# Reading nanobody substitutions against bovine galectin-4

The surface this nanobody covers on bovine galectin-4, a galactoside-binding lectin, is a set of strands bordered by loops. It mixes charged and polar side chains with exposed aromatic rings.

Target sequence: MAFVPAPGYQPTYNPTLPYHNPIPGGLRVGMSVYIQGVASEHMKRFFVNFEVGQGQGADVAFHFNPRFDGWDKVVLNSKQNGSWGQEERKMSMPFRKGAAFELVFMVMTEHFKVVVNGTPFHEFKHRIPLQMVTHLHVDGDLMLQSINFIGGQPPSNQMPMPAQAYPMPMSAQAYPSPGQYYQQQSRLPTMEGPPAFNPPVPFNGRLQGGLIVRRTIIIKGYIPPTAKSFVINFKVGSSGDVALHINPRMTEGAVVRNSFLNGSWGSEERKVSYNPFGPGQFFDLSVRCGADRFKVYANGKHLFDFSHRLSAFQRVDLVEIHGDVTLSYVQI

Starting nanobody: QVQLQESGGGLVQPGGSLRLSCAASGFTFSNYFMSWVRQAPGKGLEVVSSISWKGGDTKYADSVKGRFTISRDNAKNTLYLQMNSLKPEDTAVYYCAVEEHSWGDHESAYDLRGPGTQVTVSS

A model of the two together, with the target as the first chain:
């Protein structure tokens, strides 16, 4: 089954540069933009712009510009009617040439809050009303692994309500909805619990209502360069049964999966199409409960399936994450 | 069109002082961090000092700390560099510079600079 994102989690994997696309539903308070990438070994600069429109000379509500082609710094500014505003600078450089990073822009009422590699970096007060921002633009000396728009209510881009005028055949009506997956949402993956931002490790999350078919757990994290292993368990809290144990082992270069049922480990499964859990790497993991199996994707690419060994998988009500990993986002 | 014009260079003995000025026009000077950069004979550009748009934050290369003072007058659109206790190693062309923004608009952080003023420290 192809990867289909749940509403409120809008990833683009391995985008090419320049990335210059609409922000799904427009920019809103409560939205976060997660950018995972690798700074070039030869990096001079890259930028992230929140733009008003897409044309040449578009206003820039927020320009975020790390630079290595002078003293190392991050330059932050806005541009209106072709003119740059008052420049803000941070002389601390949170990026390293050749290193993976996670860059997060959190849209707050009064400012953008910028977080780099899990550490708060800067707050940039809004100079242009955030509602005017329509596009994200990323270019420069980097490789993009993913861009993900998380949170915020989709705008009420409802189609005109001509349903009363055309009750039967509504397919041809002009519905200005940016949600390209909307008509499939009744069969889309679901996310039931509240999101956790930068939760501590060990993490324990309750799956209220248990696992159901199409329920999807999203885990975004970072593997420290010295990491040896970490564990993700899908458990029945009352019995201690583990329906799915995922154990990336960086020292062995393996992704070990198993079950722990009635006091015994089952047979290990190790086959993967690739291994996304490298030292110093960020990852984006999706674990979806299917009728017959767990379906697991990493960084938008299928990683493995795991057939249900616990037939009553609906009893799984706990997600545990522990070991040599840090977490930026968990959605249950 | 951005214009930057340095002045105040010259010949000075070791231990002496000079004050450089840079007149700026064609842009909103008070919106930008400004820098002094220098190029010694046979060498590349070296950032000497930078100053924030309000003047409250300054930074210096290690080689000039305690001897040079950067300042600005936003009402006069002018950048200054007070150079004290000058050494022969300070001999260079000194440039007033502003950094351009965004990818694709320029090839170097210091491409937007004036023609420079020569400072020669020699007995």
């Amino acid at each position: 089954m192809a990867f289909v994102p749940a509403p409120g989690y809008q990833p683009t994997y391995n985008p090419t540069l320049p990335y210059h696309n609409p922000i799904p539903g427009g920019l809103r308070v409560g939205m976060s933009v997660y950018i995972q990438g690798v700074a070039s070994e030869h990096m001079k600069r890259f930028f992230v712009n929140f733009e008003v429109g897409q044309g040449q000379g578009a206003d820039v509500a927020f320009h975020f510009n790390p630079r290595f082609d002078g003293w190392d710094k991050v330059v932050l500014n806005s541009k209106q009617n072709g003119s740059w505003g008052q420049e803000e600078r941070k002389m601390s450089m949170p990026f390293r040439k050749g290193a993976a990073f996670e860059l997060v822009f959190m849209v707050m009422t009064e400012h953008f809050k910028v977080v780099v590699n899990g550490t708060p970096f800067h707050e940039f007060k809004h100079r242009i009303p955030l509602q005017m921002v329509t596009h994200l633009h990323v270019d420069g000396d980097l490789m993009l692994q993913s861009i993900n728009f998380i949170g915020g209510q989709p705008p009420s881009n409802q189609m005109p309500m001509p349903a009363q005028a055309y009750p039967m055949p509504m397919s041809a009506q002009a519905y200005p909805s940016p949600g390209q997956y909307y008509q499939q949402q009744s069969r889309l993956p679901t996310m039931e619990g509240p999101p956790a931002f930068n939760p501590p490790v060990p993490f324990n999350g309750r799956l209220q209502g248990g696992l159901i078919v199409r329920r999807t757990i999203i885990i975004k994290g970072y593997i420290p360069p010295t990491a040896k292993s970490f564990v993700i368990n899908f458990k029945v809290g009352s019995s201690g049964d583990v329906a799915l144990h995922i154990n990336p082992r960086m020292t062995e270069g393996a992704v070990v999966r198993n079950s722990f049922l009635n006091g015994s480990w089952g047979s290990e499964e190790r086959k993967v199409s690739y291994n996304p859990f490298g030292p110093g790497q960020f990852f984006d993991l999706s674990v979806r409960c299917g009728a017959d199996r767990f379906k697991v994707y990493a960084n938008g690419k299928h990683l493995f399936d795991f057939s249900h060994r616990l037939s009553a998988f609906q009893r799984v009500d706990l997600v545990e994450i522990h070991g040599d990993v840090t977490l930026s986002y968990v959605q249950i | 069109q951005v214009q930057l014009q340095e002045s105040g260079g010259g010949l000075v003995q070791p231990g002496g002082s000079l004050r450089l000025s840079c007149a700026a026009s064609g842009f909103t000077f008070s919106n930008y961090f400004m820098s002094w950069v220098r190029q010694a004979p046979g060498k590349g550009l070296e950032v000497v000092s930078s100053i924030s748009w309000k003047g409250g934050d300054t930074k210096y290369a290690d080689s000039v700390k305690g001897r040079f003072t950067i300042s600005r007058d936003n009402a006069k659109n002018t950048l200054y560099l007070q150079m004290n206790s000058l050494k022969p190693e300070d001999t260079a062309v000194y440039y007033c510079a502003v950094e351009e923004h965004s990818w694709g608009d320029h090839e170097s952080a210091y491409d937007l600079r004036g023609p420079g003023t020569q400072v020669t420290v020699s007995s």

Every structure and outcome here is computed, so the verdicts reflect predicted interface scores and not measured affinities. Residues are numbered sequentially along each chain, without an antibody scheme. Each trial modifies the best design so far, called the incumbent.

## 1. Positions 31 and 33

With glutamine in place of Asn31 and tryptophan in place of Phe33, both in CDR1, the nanobody is inferior by the score. Neither it nor the starting design docks reliably, so contacts cannot explain the difference.

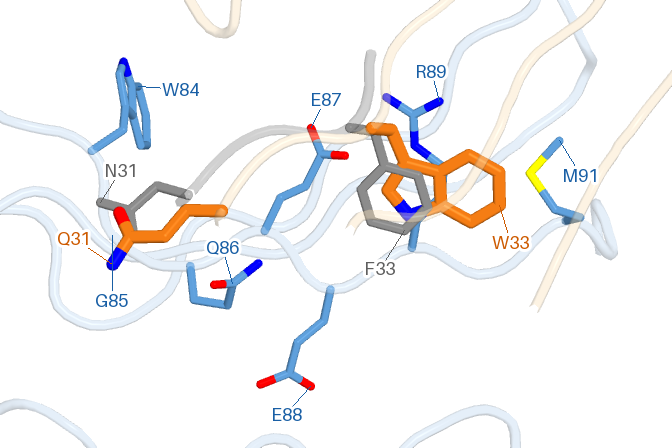
Gln31 and Trp33 substitutions near target Trp84 through Arg89 and Met91, with old side chains gray, new ones orange and target residues blue. In every panel, a dashed line is a polar contact in that particular model; the text follows the consensus of the predictions, so the two can differ.

## 2. Positions 33 and 101

Arginine in place of Phe33 in CDR1, plus glutamine in place of His101 in CDR3, is predicted to be deleterious. Two rings give way to flexible polar chains, but again there is no trustworthy pose to interpret. The starting design stays.

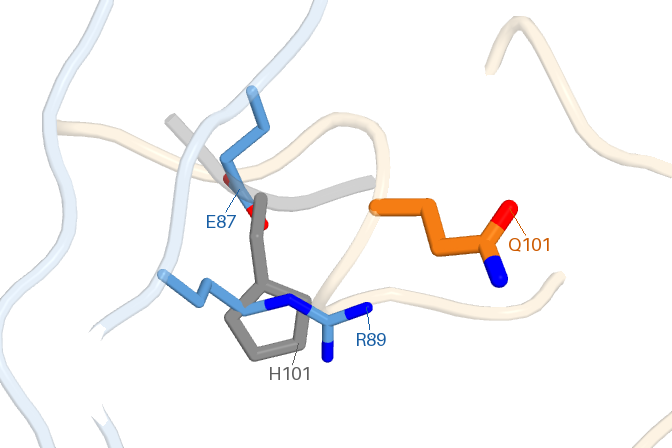
The Gln101 substitution near target Glu87 and Arg89, with the old binder overlaid on the new pose.

## 3. Position 53

Serine in place of Trp53 in CDR2 is predicted to be beneficial, and this variant becomes the incumbent. The nanobody now adopts a credible pose, in which Ser53 hydrogen-bonds to target Gln86. A reasonable inference is that the bulky indole fits poorly beside this target loop, while serine lets the surfaces meet.

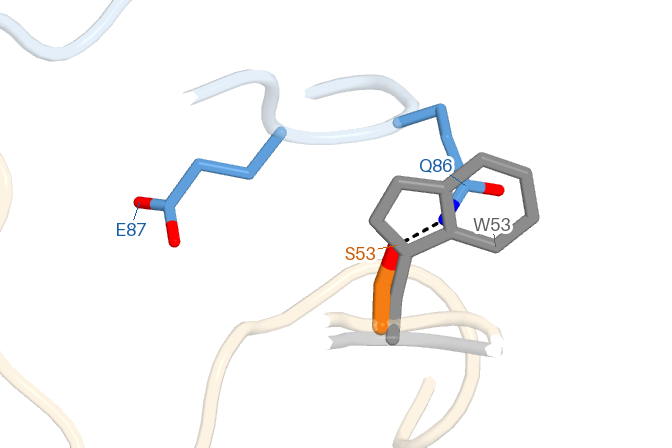
The Ser53 substitution beside target Gln86 and Glu87.

## 4. Positions 31 and 106

A variant with phenylalanine in place of Asn31 and glutamine in place of CDR3's His106 is predicted to bind far more weakly. In the incumbent, Asn31 hydrogen-bonds to the backbone of target Trp84, lies against Gly85 and Gln86, and pairs backbone to backbone with Glu87. Binder His106 rests on target Lys44. The variant has no dependable pose, and either substitution could be responsible.

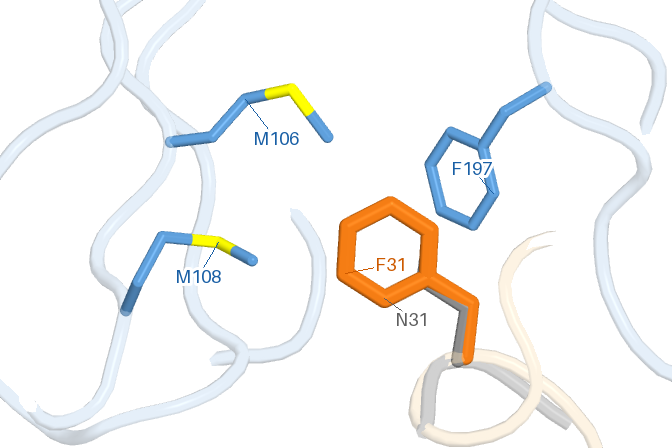
The Phe31 substitution near target Met106, Met108 and Phe197, with the old binder overlaid on the new pose.

## 5. Positions 50 and 59

Methionine in place of Ser50 with tryptophan in place of Lys59, both in CDR2, is far inferior by the score. Both original residues lean on target Trp71, and Lys59 also meets target Met91. Larger hydrophobic groups might seem suited to those neighbours, yet the docking becomes uncertain. Crowding is one possible cause.

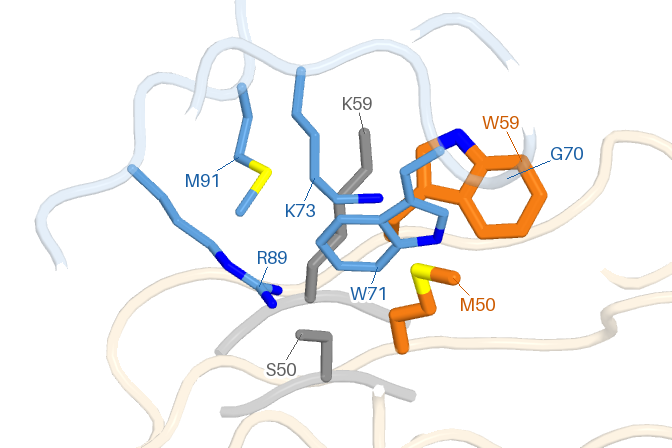
Met50 and Trp59 substitutions near target Trp71, Lys73, Arg89 and Met91.

## 6. Positions 31 and 50

Combining leucine in place of Asn31 with methionine in place of Ser50 is predicted to be strongly deleterious. No convincing pose remains. Leucine cannot reproduce the asparagine's side-chain hydrogen bond, and Met50 now appears in two poor variants, but neither is tested alone. The Ser53 design remains the incumbent.

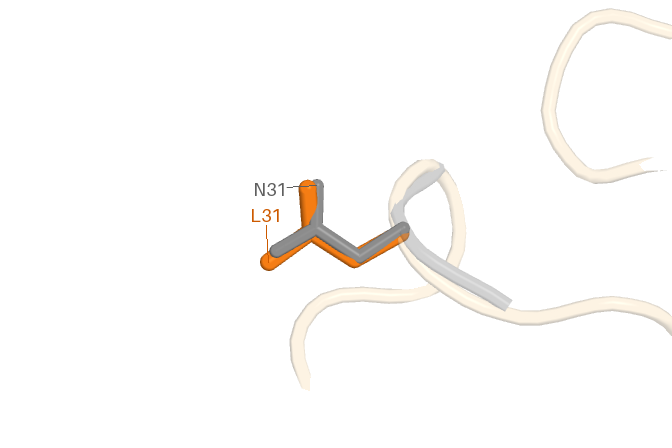
The Leu31 substitution, with the old binder overlaid on the new pose and no target residue close enough to draw.

## 7. Positions 50 and 103

With glutamate in place of Ser50 and tyrosine in place of CDR3's Trp103, the nanobody is predicted to bind far more tightly. Both substitutions carry forward.

Glu50 keeps the contact with target Trp71 and adds a salt bridge to target Arg89. Tyr103 covers the same target patch as the tryptophan (Arg45, Phe47, Asp139 and Gly140) and adds a hydrogen bond to Asp141. Each thus preserves packing while gaining a polar partner, though their shares of the benefit cannot be separated. The gain comes despite binder Glu99 now sitting near the like charge of target Asp69.

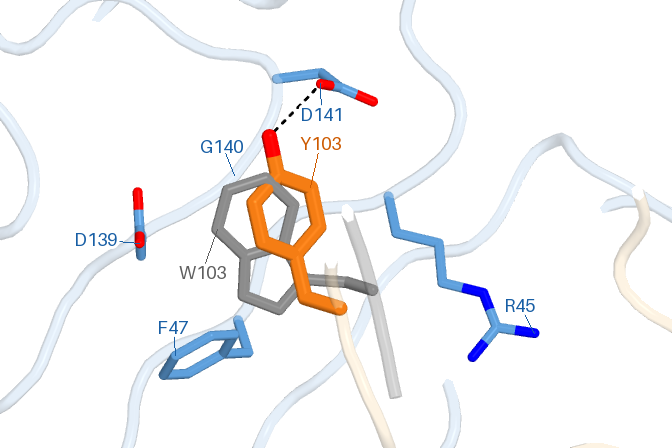
The Tyr103 substitution among target Arg45, Phe47, Asp139, Gly140 and Asp141.

## 8. Positions 53 and 106

Leucine in place of Ser53 and aspartate in place of His106 are together predicted to be neutral, so the incumbent stands. Leu53 exchanges the hydrogen bond to target Gln86 for packing against Gln86 and Glu87. Asp106 trades a hydrogen bond to target Asp69 for a salt bridge with target Lys44. The gains and losses plausibly cancel.

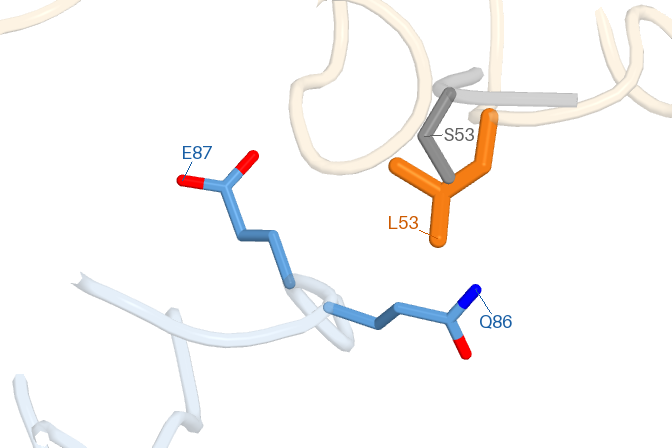
The Leu53 substitution beside target Gln86 and Glu87.

## 9. Positions 31, 53 and 59

Tyrosine in place of Asn31, alanine in place of Ser53 and methionine in place of Lys59 leave the score essentially unchanged, and none is kept. Tyr31 loses the hydrogen bond to target Trp84 but bonds through its backbone to target Gln86 and Glu87, so asparagine is evidently not essential here. Ala53 only grazes Gln86, while Met59 lies against target Trp71 and Met91 as the lysine does.

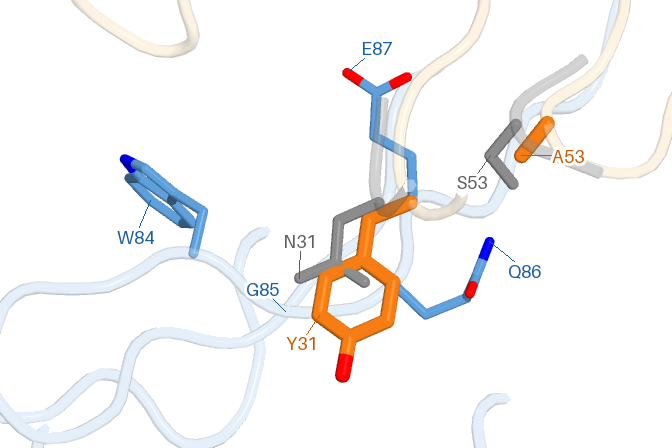
Tyr31 and Ala53 substitutions along target Trp84, Gly85, Gln86 and Glu87.

## 10. Positions 33 and 59

Aspartate in place of Phe33, alongside methionine in place of Lys59, is predicted to be strongly deleterious. The incumbent's Phe33 sits against target Glu87 and Arg89 and makes a backbone hydrogen bond to Glu87, whereas the variant cannot be placed reliably. Since Met59 is tolerated in trial 9, suspicion falls on Asp33, which removes the ring and could repel Glu87, although this is not a clean comparison.

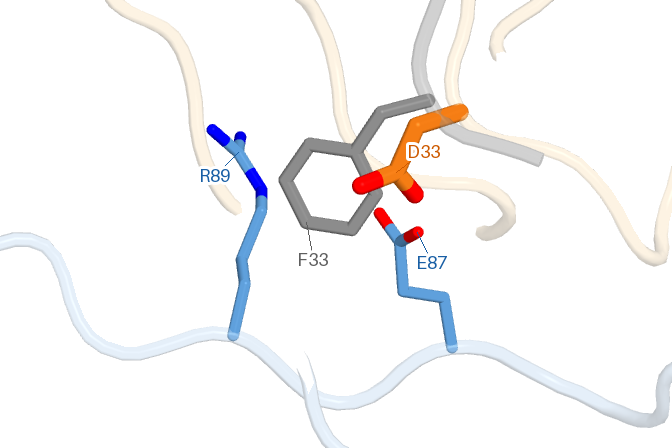
The Asp33 substitution near target Glu87 and Arg89.

## 11. Positions 53, 59 and 100

The combination of glycine in place of Ser53, tyrosine in place of Lys59 and serine in place of CDR3's Glu100 is slightly superior by the score. All three enter the incumbent.

Gly53 gives up the hydrogen bond to target Gln86, but binder Lys54 now settles against that residue. Tyr59 offers a ring to target Trp71 and Met91. Ser100 keeps a backbone hydrogen bond to target Arg45 and adds one to Arg67. Any of these could supply the small gain.

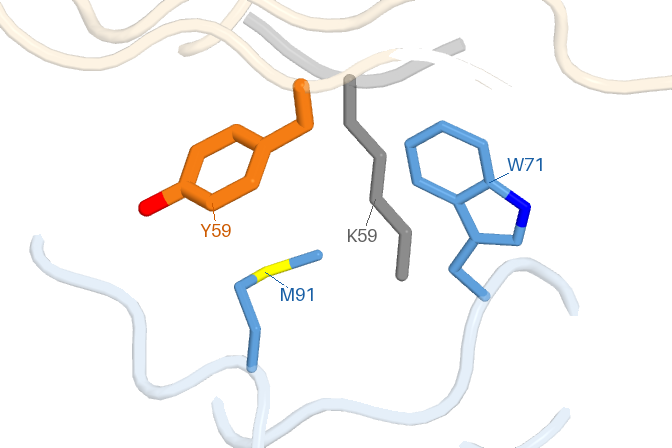
The Tyr59 substitution beside target Trp71 and Met91.

## 12. Position 99

With tyrosine in place of Glu99 in CDR3, the design is predicted to bind far more weakly. Glu99 forms salt bridges with target Arg45, Arg67, Lys73 and Arg89. Tyrosine still touches Arg67, Lys73 and Arg89, and even hydrogen-bonds to Lys73, but it cannot balance their charge. Binder Phe33 also loses its backbone bond to target Glu87. As a lone substitution, this is good evidence that the basic cluster favors a carboxylate, and Glu99 stays.

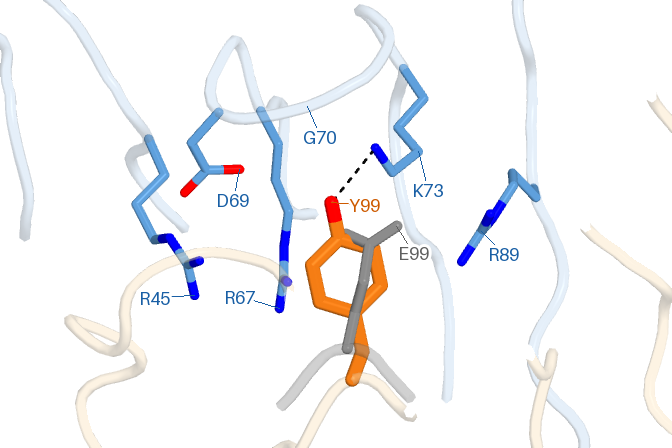
The Tyr99 substitution among target Arg45, Arg67, Asp69, Lys73 and Arg89.

## 13. Positions 33, 100 and 109

Tryptophan in place of Phe33, isoleucine in place of Ser100 and tyrosine in place of CDR3's Ala109 give a variant that is inferior by the score. Trp33 extends to target Met91, and Tyr109 hydrogen-bonds to target Arg45. However, position 100 loses its backbone bonds to target Arg45 and Arg67, while binder Asn31 and His101 lose theirs to target Trp84 and Asn77, respectively. The new contacts apparently do not repay these hydrogen bonds.

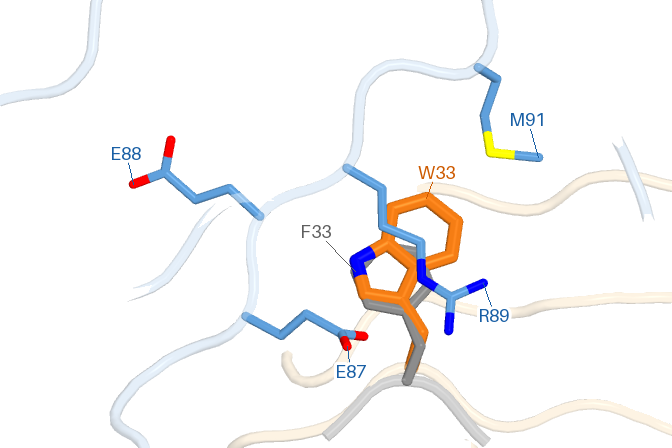
The Trp33 substitution near target Glu87, Glu88, Arg89 and Met91.

## 14. Positions 32, 54 and 103

Glutamine in place of Tyr32 (CDR1), asparagine in place of Lys54 (CDR2) and aspartate in place of Tyr103 (CDR3) are jointly predicted to be neutral and are not adopted. Asp103 keeps contact with target Phe47 but leaves Asp139 and Gly140, and Asn54 scarcely reaches target Gln86. Binder Glu99 also loses its bridge to target Arg45. In possible compensation, Gln32 hydrogen-bonds to the backbone of target Gly85, and binder Glu50 gains a bridge to target Lys73.

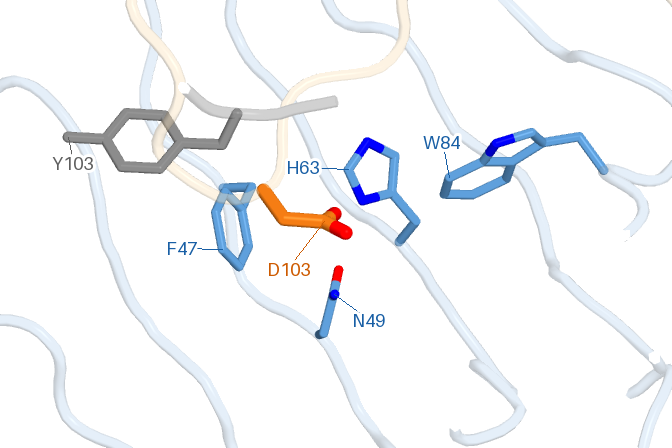
The Asp103 substitution near target Phe47, Asn49, His63 and Trp84, with the old binder overlaid on the new pose.

## What this target wants

The best design overall is the trial 11 variant, carrying Glu50, Gly53, Tyr59, Ser100 and Tyr103. It is far superior to the start by the score, and its modelled interface is moderately confident.

Final sequence: QVQLQESGGGLVQPGGSLRLSCAASGFTFSNYFMSWVRQAPGKGLEVVSEISGKGGDTYYADSVKGRFTISRDNAKNTLYLQMNSLKPEDTAVYYCAVESHSYGDHESAYDLRGPGTQVTVSS

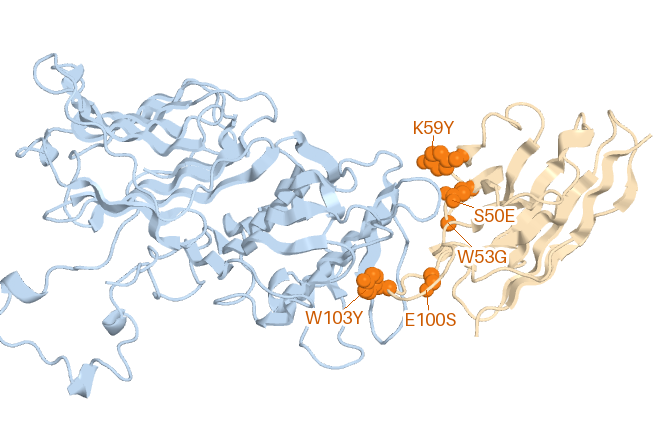
The whole final complex, with the target pale blue, the binder pale orange and side chains that differ from the start as orange spheres.

Above all, the predictions favor acidic side chains facing the target's basic cluster. Binder Glu99 has the most direct support, and Glu50 joins it at target Arg89. Around this centre they favor aromatic packing: binder Phe33 on target Glu87 and Arg89, Tyr59 on target Trp71 and Met91, and Tyr103 on target Phe47. The last two positions also tolerate nonaromatic residues in some combinations.

Hydrogen bonds complete the modelled interface. CDR1 follows the target's Trp84 to Glu87 loop, the CDR3 backbone holds target Arg45 and Arg67, and binder His101 reaches target Arg67 and Asn77. Binder position 53 accepts residues from glycine to leucine.

On the binder, the predictions argue against tryptophan at 53 and against trading the charge at 99 for a ring. With less certainty, because those substitutions come in groups, they also disfavor methionine at 50, replacing Phe33, and adding bulk at the expense of CDR3's backbone hydrogen bonds.